Scientist: The target is the acyl carrier protein from Rothia.
Target sequence: MSLDQLKELLASYLPQGSQDLDPFSSIFDAGLDSMGAFLLLDDLAAAGYQIEFTDFVAHPTLQFLREATA
Starting antibody Fv, heavy chain then light chain, each numbered sequentially from its own first residue: VH: EVQLVESGGGLVQPGGSLKLSCAASGFNIRNLSVHWVRQASGKGLEWVGRIRSKILGYATAYAASMRGRLTISRDDSKNTAFLQMNSLKSDDTAMYYCVILLYPSGDQWGQGTLVTVSS VL: DIVMTQSPLSLSVTPGEPASISCRSSQSVKWPLGLELLEWYLQKPGQSPQPLIYLASKRASGVPDRFSGSGSGTDFTLKIIRVEAEDAGTYYCMQSVEDPNTFGQGTRLEIK
All the structures here are model-generated and all the binding effects are predictions scored from those modelled interfaces, so nothing has been measured. The first mutant is light-chain W31S. Trp31 is in CDR-L1 and lies against the target's Val57. What does serine do there?

Colleague: It is predicted to destabilize the complex, by a large margin, so the starting design stays the best design so far. The model can't settle on a placement for Ser31, so no new contacts can be read. Serine is small and polar, and probably offers Val57 too little nonpolar surface to replace the tryptophan.

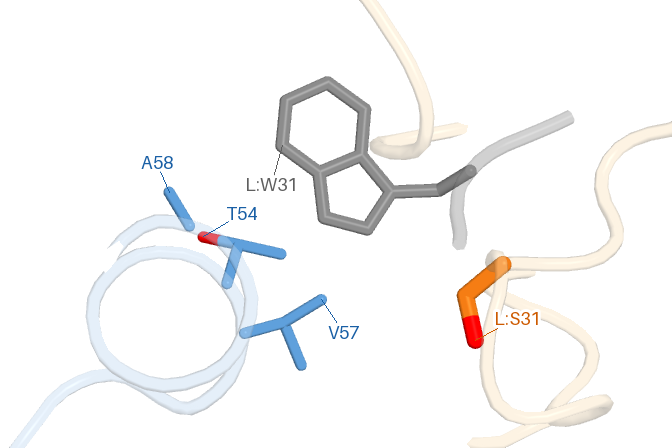
Light-chain W31S, with the old side chain in gray, the new one in orange and the target's Thr54, Val57 and Ala58 in blue. In every panel, a dashed line is a polar contact in that particular model; the text follows the consensus of the predictions, so the two can differ.

Scientist: Next is heavy-chain S33I, in CDR-H1. Ser33 hydrogen-bonds to the target's Glu52 through both its backbone and its side chain. Does isoleucine hold up?

Colleague: Not in this design: the mutant is much less likely to bind, by the model, and it is set aside. Ile33 has no reliable position in the prediction. One likely cost is the side-chain hydrogen bond to Glu52, which isoleucine has no polar group to make.

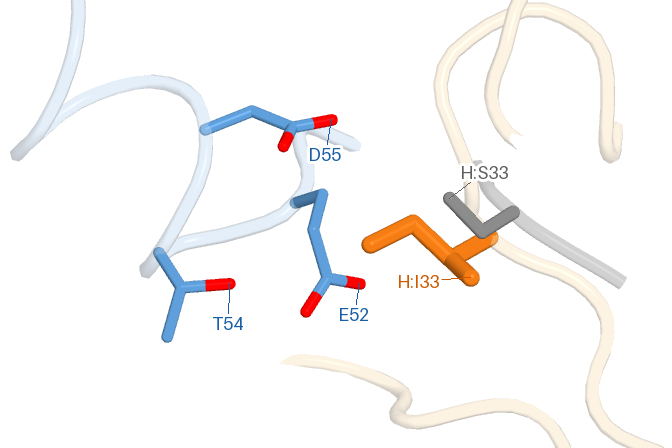
Heavy-chain S33I, shown with the target's Glu52, Thr54 and Asp55.

Scientist: Now a double mutant, heavy-chain N31F with heavy-chain I55E. Asn31, in CDR-H1, touches the target's Ala68 and its side chain hydrogen-bonds to that residue's backbone. Ile55, in CDR-H2, rests on Phe64, Glu67 and Ala68.

Colleague: The modelled interface deteriorates badly, and the starting design is kept. Neither new side chain is placed with any certainty. A charged glutamate seems a poor partner for Phe64 and Ala68, but phenylalanine also gives up asparagine's hydrogen bond, and the pair can't be separated.

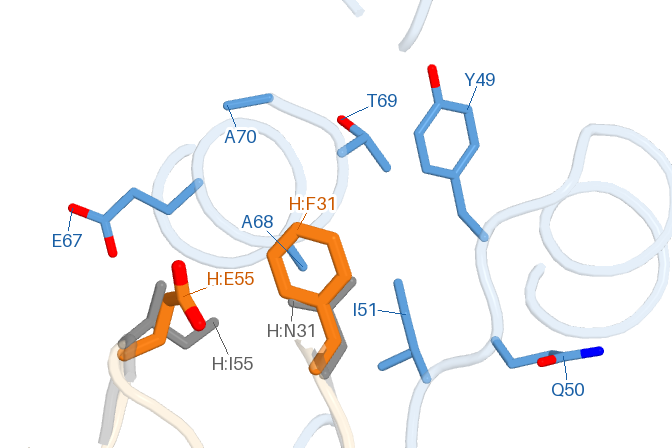
Heavy-chain N31F and I55E, laid onto the earlier design's pose, with the target's Tyr49, Gln50, Ile51, Glu67, Ala68, Thr69 and Ala70.

Scientist: What about a milder change at that position, heavy-chain I55L, together with light-chain L35G? Leu35 is in CDR-L1 and touches the target's Phe53.

Colleague: This pair, too, is predicted to destabilize the complex strongly, and it isn't adopted. The new contacts are unreadable at both positions. Glycine has no side chain to offer Phe53, which may be the larger loss, though no mutant here tests it alone.

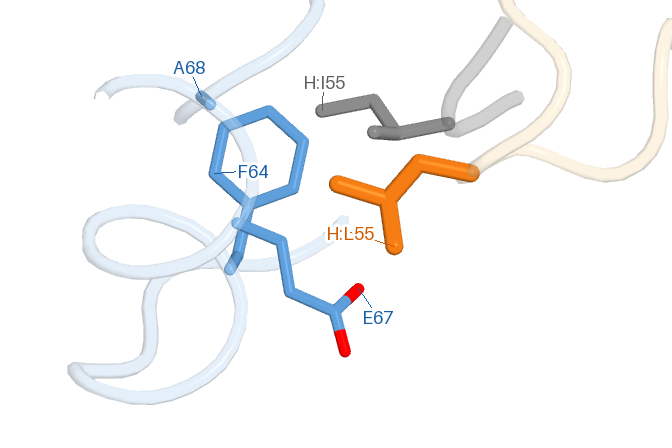
Heavy-chain I55L, shown with the target's Phe64, Glu67 and Ala68.

Scientist: Then heavy-chain N31Y with heavy-chain I55K. The same two residues are replaced, so the contacts at stake are again those with Phe64, Glu67 and Ala68.

Colleague: By the model, this mutant is far less likely to bind than the starting design, which remains in place. Tyr31 and Lys55 have no dependable positions. Lysine could in principle pair with Glu67, but its charge probably suits Phe64 and Ala68 poorly. The tyrosine changed at the same time, so that stays a guess.

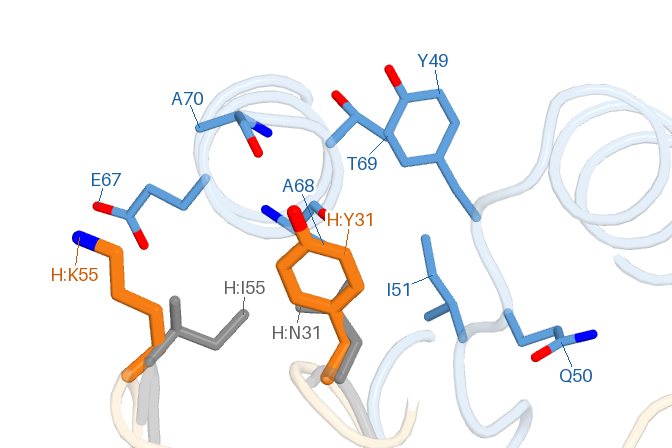
Heavy-chain N31Y and I55K, laid onto the earlier design's pose, with the target's Tyr49, Gln50, Ile51, Glu67, Ala68, Thr69 and Ala70.

Scientist: Next, heavy-chain L56Y and Y103F together. Leu56, in CDR-H2, touches the target's Asp55 and His59, while Tyr103, in CDR-H3, lies on Phe53.

Colleague: There is a large predicted loss of stability, so neither change is carried forward. Once more the model gives no trustworthy contacts for the new residues. Tyrosine is bulkier than leucine and may not fit beside Asp55 and His59, but the phenylalanine could equally be responsible.

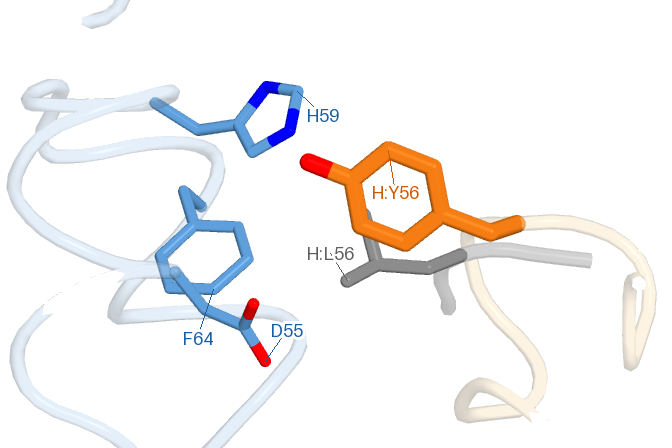
Heavy-chain L56Y, laid onto the earlier design's pose, with the target's Asp55, His59 and Phe64.

Scientist: Back to the light chain with a single change, W31F. The tryptophan still has only Val57 to touch.

Colleague: Here the modelled interface improves, and W31F becomes the best design so far. Phe31 keeps Val57 and also reaches the target's Thr54, although heavy-chain Pro104 loses its contact with Phe38. The likely reason is that phenylalanine is still aromatic and nonpolar, as Val57 seems to favor, and its smaller ring is accommodated well.

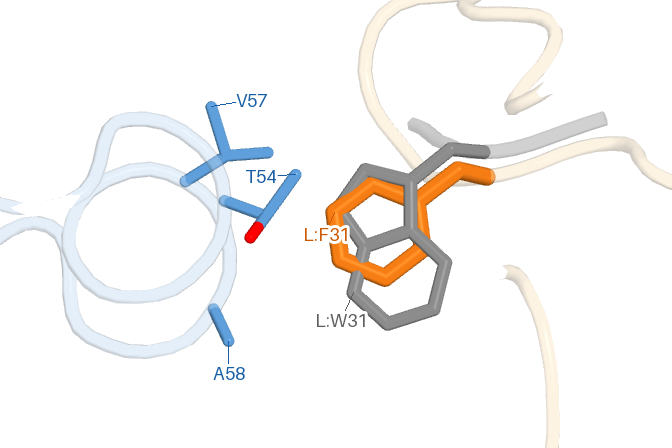
Light-chain W31F, shown with the target's Thr54, Val57 and Ala58.

Scientist: On that design, consider heavy-chain Y103L with light-chain L33S. Tyr103 now touches the target's Phe38 and Phe53, and Leu33, in CDR-L1, touches Phe28, Ser34 and Val57.

Colleague: The complex is predicted to be much less stable, and W31F stays the best design so far. Neither Leu103 nor Ser33 can be placed reliably. Leucine gives up an aromatic ring facing two phenylalanines, and serine has little nonpolar surface for Phe28 or Val57. Either could matter.

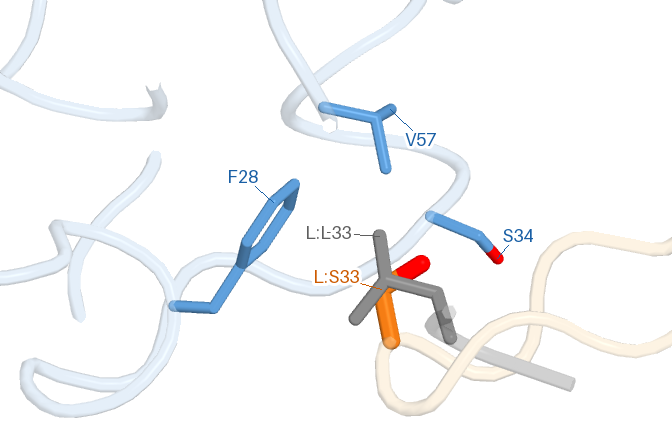
Light-chain L33S, shown with the target's Phe28, Ser34 and Val57.

Scientist: And heavy-chain Y103F with light-chain F31V? That alters the same contacts with Phe38 and Phe53, plus those of light-chain Phe31 with Thr54 and Val57.

Colleague: Binding becomes far less likely, by the model, and the mutant is dropped. Phe103 has no lasting contact with the target, and Val31 keeps Val57 but loses Thr54. Light-chain Leu33 gains Asp33 and Leu35 gains Ser34, yet heavy-chain Phe27 loses Gln50, Asn31 loses Ile51 and Leu33 loses Val57. Valine's smaller, non-aromatic side chain may contribute, but the two changes came together.

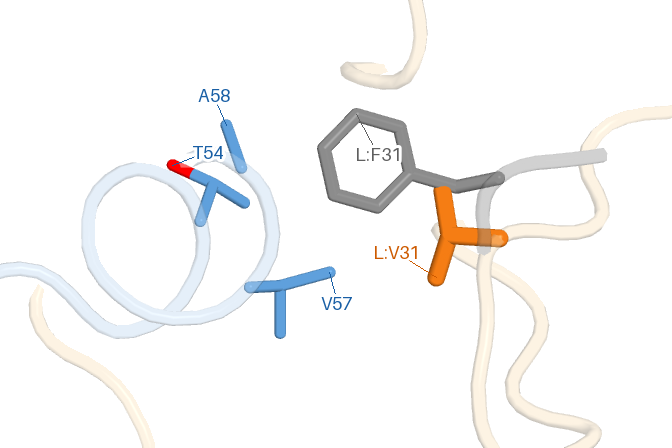
Light-chain F31V, shown with the target's Thr54, Val57 and Ala58.

Scientist: Heavy-chain S33I returns, this time with heavy-chain Y103W. Ser33 still makes its two kinds of hydrogen bond to Glu52, and Tyr103 still lies on Phe38 and Phe53.

Colleague: This pair is predicted to stabilize the complex, and both changes are carried forward. Ile33 keeps the backbone hydrogen bond to Glu52 and touches Glu52 and Asp55. Trp103 stays on Phe53 but leaves Phe38. Asn31 gains a backbone-to-backbone hydrogen bond with Glu52, while light-chain Leu35 loses Val57 and Leu55 loses Phe53. Tryptophan's large aromatic surface plausibly suits Phe53. S33I did badly alone in the starting design, so its effect seems to depend on its surroundings, and it can't be credited separately.

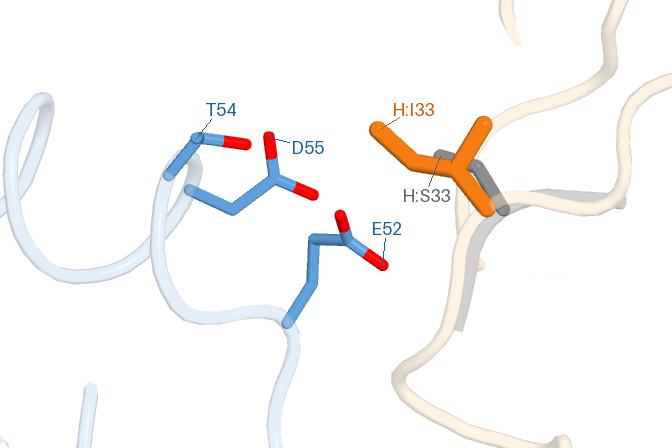
Heavy-chain S33I, shown with the target's Glu52, Thr54 and Asp55.

Scientist: What happens with heavy-chain S105Q? Ser105 is in CDR-H3 and has no steady contact with the target.

Colleague: The modelled interface gets much worse, so Ser105 is retained. Gln105 only grazes Gln50, while losses appear elsewhere: Phe27 leaves Gln50, Ile33 loses its backbone hydrogen bond to Glu52, and light-chain Leu33 leaves Val57. Glutamine is larger than serine and may disturb the loop, though the contacts don't prove it.

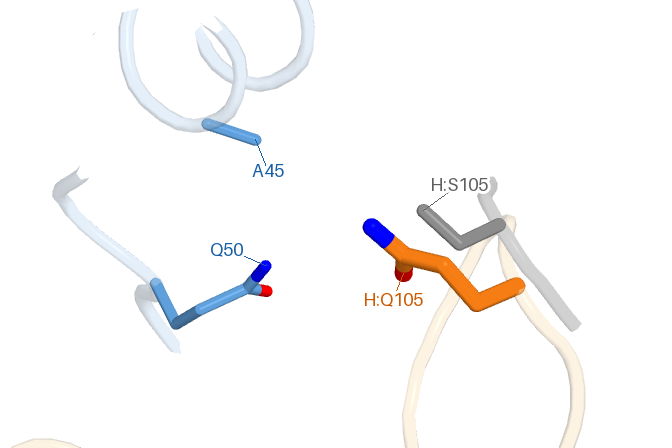
Heavy-chain S105Q, shown with the target's Ala45 and Gln50.

Scientist: Another CDR-H3 residue without a steady target contact is heavy-chain Asp107. What does D107S do?

Colleague: The prediction is essentially unchanged, so the best design so far keeps its aspartate. Ser107 doesn't touch the target either. Trp103 trades Phe53 for Gln50, an exchange that might roughly balance.

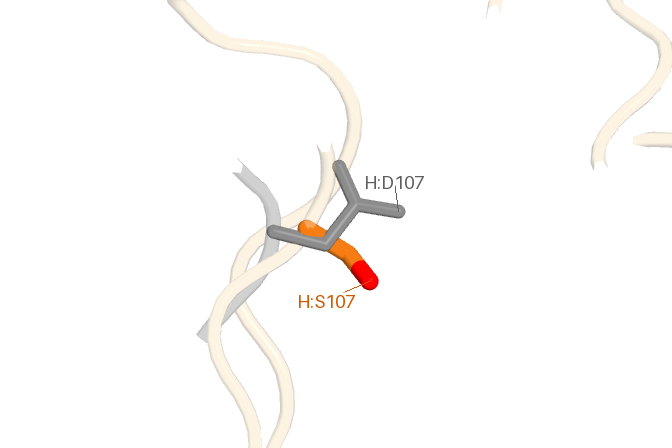
Heavy-chain D107S, with no target residue close enough to be drawn.

Scientist: Now heavy-chain L101I with light-chain K58I. Leu101, in CDR-H3, just brushes the target's Glu52, and Lys58, in CDR-L2, lies on Phe38.

Colleague: The mutant is more likely to bind, by the model, and it becomes the best design so far. Both isoleucines keep the old contacts. Elsewhere, Trp103 reaches Leu41 and hydrogen-bonds to Asp42, and Asn31's side chain hydrogen-bonds to the backbone of Gln50. In exchange, Asn31 loses its backbone bond with Glu52, Phe27 loses Gln50 and light-chain Leu33 loses Val57. A nonpolar isoleucine should suit Phe38 better than a charged lysine, but L101I may share the credit.

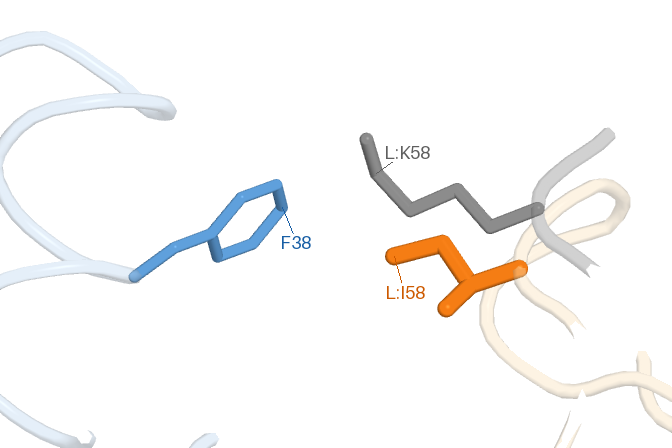
Light-chain K58I, shown with the target's Phe38.

Scientist: Next come heavy-chain I55L and light-chain L55F. Ile55 still holds Phe64, Glu67 and Ala68, and light-chain Leu55, in CDR-L2, touches Phe38 and Phe53.

Colleague: They are predicted to destabilize the complex, plainly though not drastically, and they aren't kept. Heavy-chain Leu55 holds Glu67 and Ala68 but loses Phe64, whereas light-chain Phe55 touches the same two phenylalanines as before. The lost nonpolar contact with Phe64 is a reasonable suspect, not a proven one.

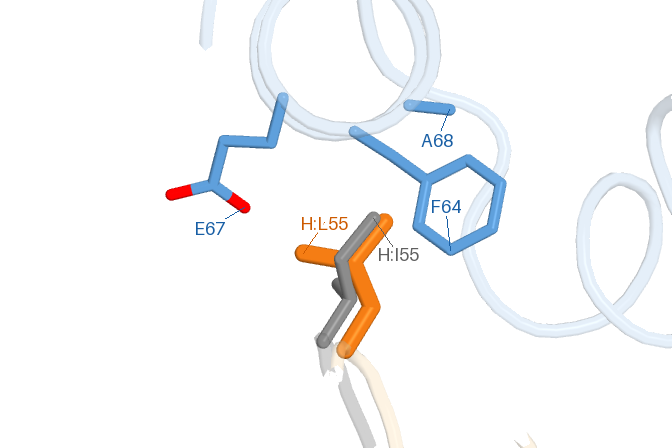
Heavy-chain I55L, shown with the target's Phe64, Glu67 and Ala68.

Scientist: And heavy-chain D107S once more, now on the design carrying Ile101 and light-chain Ile58? Asp107 still has no steady contact.

Colleague: This time the modelled interface improves, and the serine is carried forward. Ser107 makes no steady contact with the target, and no other contact changes. So the contacts explain neither the gain nor why the same change was neutral earlier.

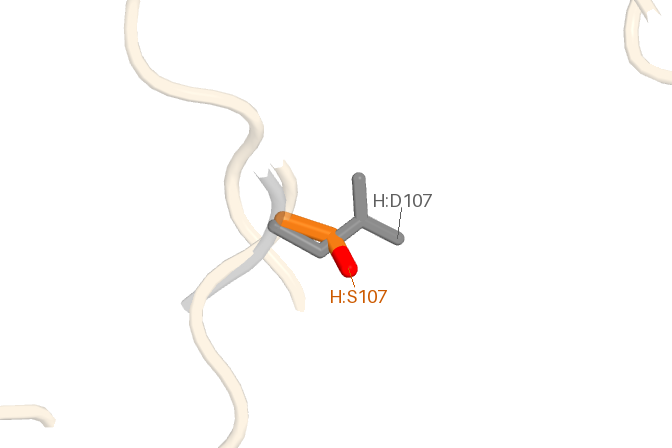
Heavy-chain D107S, with no target residue close enough to be drawn.

Scientist: Then heavy-chain R30N with light-chain L55E. Arg30, in CDR-H1, hydrogen-bonds through its side chain to the backbone of Glu67 and Ala68, and Leu55 lies on Phe38 and Phe53.

Colleague: Predicted stability falls sharply, and both changes are rejected. Neither Asn30 nor Glu55 keeps a steady target contact, and Asn31 loses its hydrogen bond to Gln50 and its contact with Ile51. A charged glutamate is probably ill-suited to two phenylalanines, but losing the arginine's hydrogen bonds could cost as much.

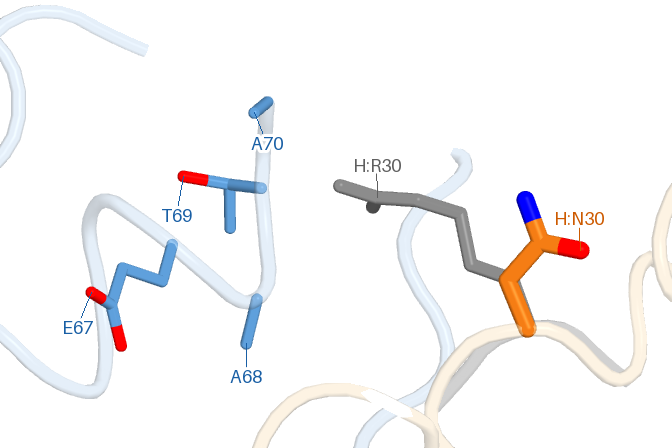
Heavy-chain R30N, shown with the target's Glu67, Ala68, Thr69 and Ala70.

Scientist: What about heavy-chain L32I with L102Q? Leu32, in CDR-H1, touches Gln50 and Glu52, and Leu102, in CDR-H3, touches Gln50.

Colleague: The mutant is much less likely to bind, by the model, so both leucines stay. Ile32 keeps its contacts and adds Ile51, but Gln102 has no steady one. Elsewhere, Arg30 swaps its hydrogen bond to Glu67's backbone for one to Ala70's, Asn31 swaps Gln50 for a backbone bond with Glu52, Leu56 gains Phe64 and Trp103 loses Leu41. The polar glutamine's failure to replace leucine's contact is the likelier problem, though the pair wasn't split.

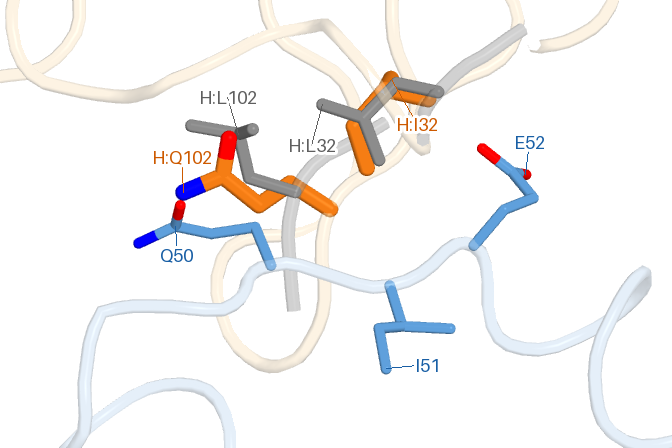
Heavy-chain L32I and L102Q, shown with the target's Gln50, Ile51 and Glu52.

Scientist: Which design finishes as the best overall?

Colleague: The one with heavy-chain S33I, L101I, Y103W and D107S plus light-chain W31F and K58I. It is predicted to bind far better than the starting design.
Final design, heavy chain then light chain: VH: EVQLVESGGGLVQPGGSLKLSCAASGFNIRNLIVHWVRQASGKGLEWVGRIRSKILGYATAYAASMRGRLTISRDDSKNTAFLQMNSLKSDDTAMYYCVIILWPSGSQWGQGTLVTVSS VL: DIVMTQSPLSLSVTPGEPASISCRSSQSVKFPLGLELLEWYLQKPGQSPQPLIYLASIRASGVPDRFSGSGSGTDFTLKIIRVEAEDAGTYYCMQSVEDPNTFGQGTRLEIK

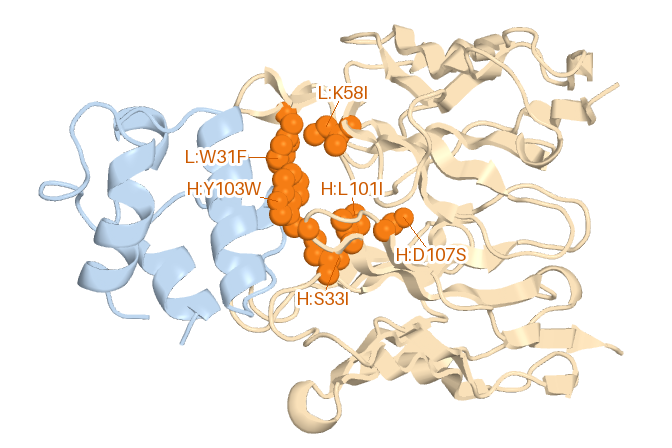
The whole final complex, with the target in pale blue, the antibody in pale orange and the side chains that differ from the start as orange spheres.

Scientist: So what does this target want from a binder?

Colleague: The predictions favor nonpolar side chains over its greasy patches. Around Phe38, Leu41 and Phe53, heavy-chain Trp103 does the central work, helped by light-chain Leu35, Leu55 and Ile58. Phenylalanine or leucine at 103 appears only in failing pairs, as does glutamate at light-chain 55. Light-chain 31 is clearer: beside Thr54 and Val57, phenylalanine beats tryptophan, and serine alone does badly.

At the Phe64, Glu67 and Ala68 patch, heavy-chain Ile55 is worth keeping, since every pair that replaced it with leucine, glutamate or lysine scored worse. Nearby, Arg30 and Asn31 supply side-chain hydrogen bonds to the target's backbone, and pairs that removed either one also did badly.

The acidic residues need separate handling. In the final model, Arg52 forms a salt bridge with Asp55, Trp103 hydrogen-bonds to Asp42, and Ile33 holds Glu52 through its backbone. Isoleucine at 33 is favored only alongside the later changes, not in the starting design.

Finally, avoid polar or charged replacements where a side chain meets phenylalanine or valine, and don't assume that residues without contacts are free to change: S105Q alone is predicted to be very harmful, while D107S goes from neutral to helpful as the design around it changes.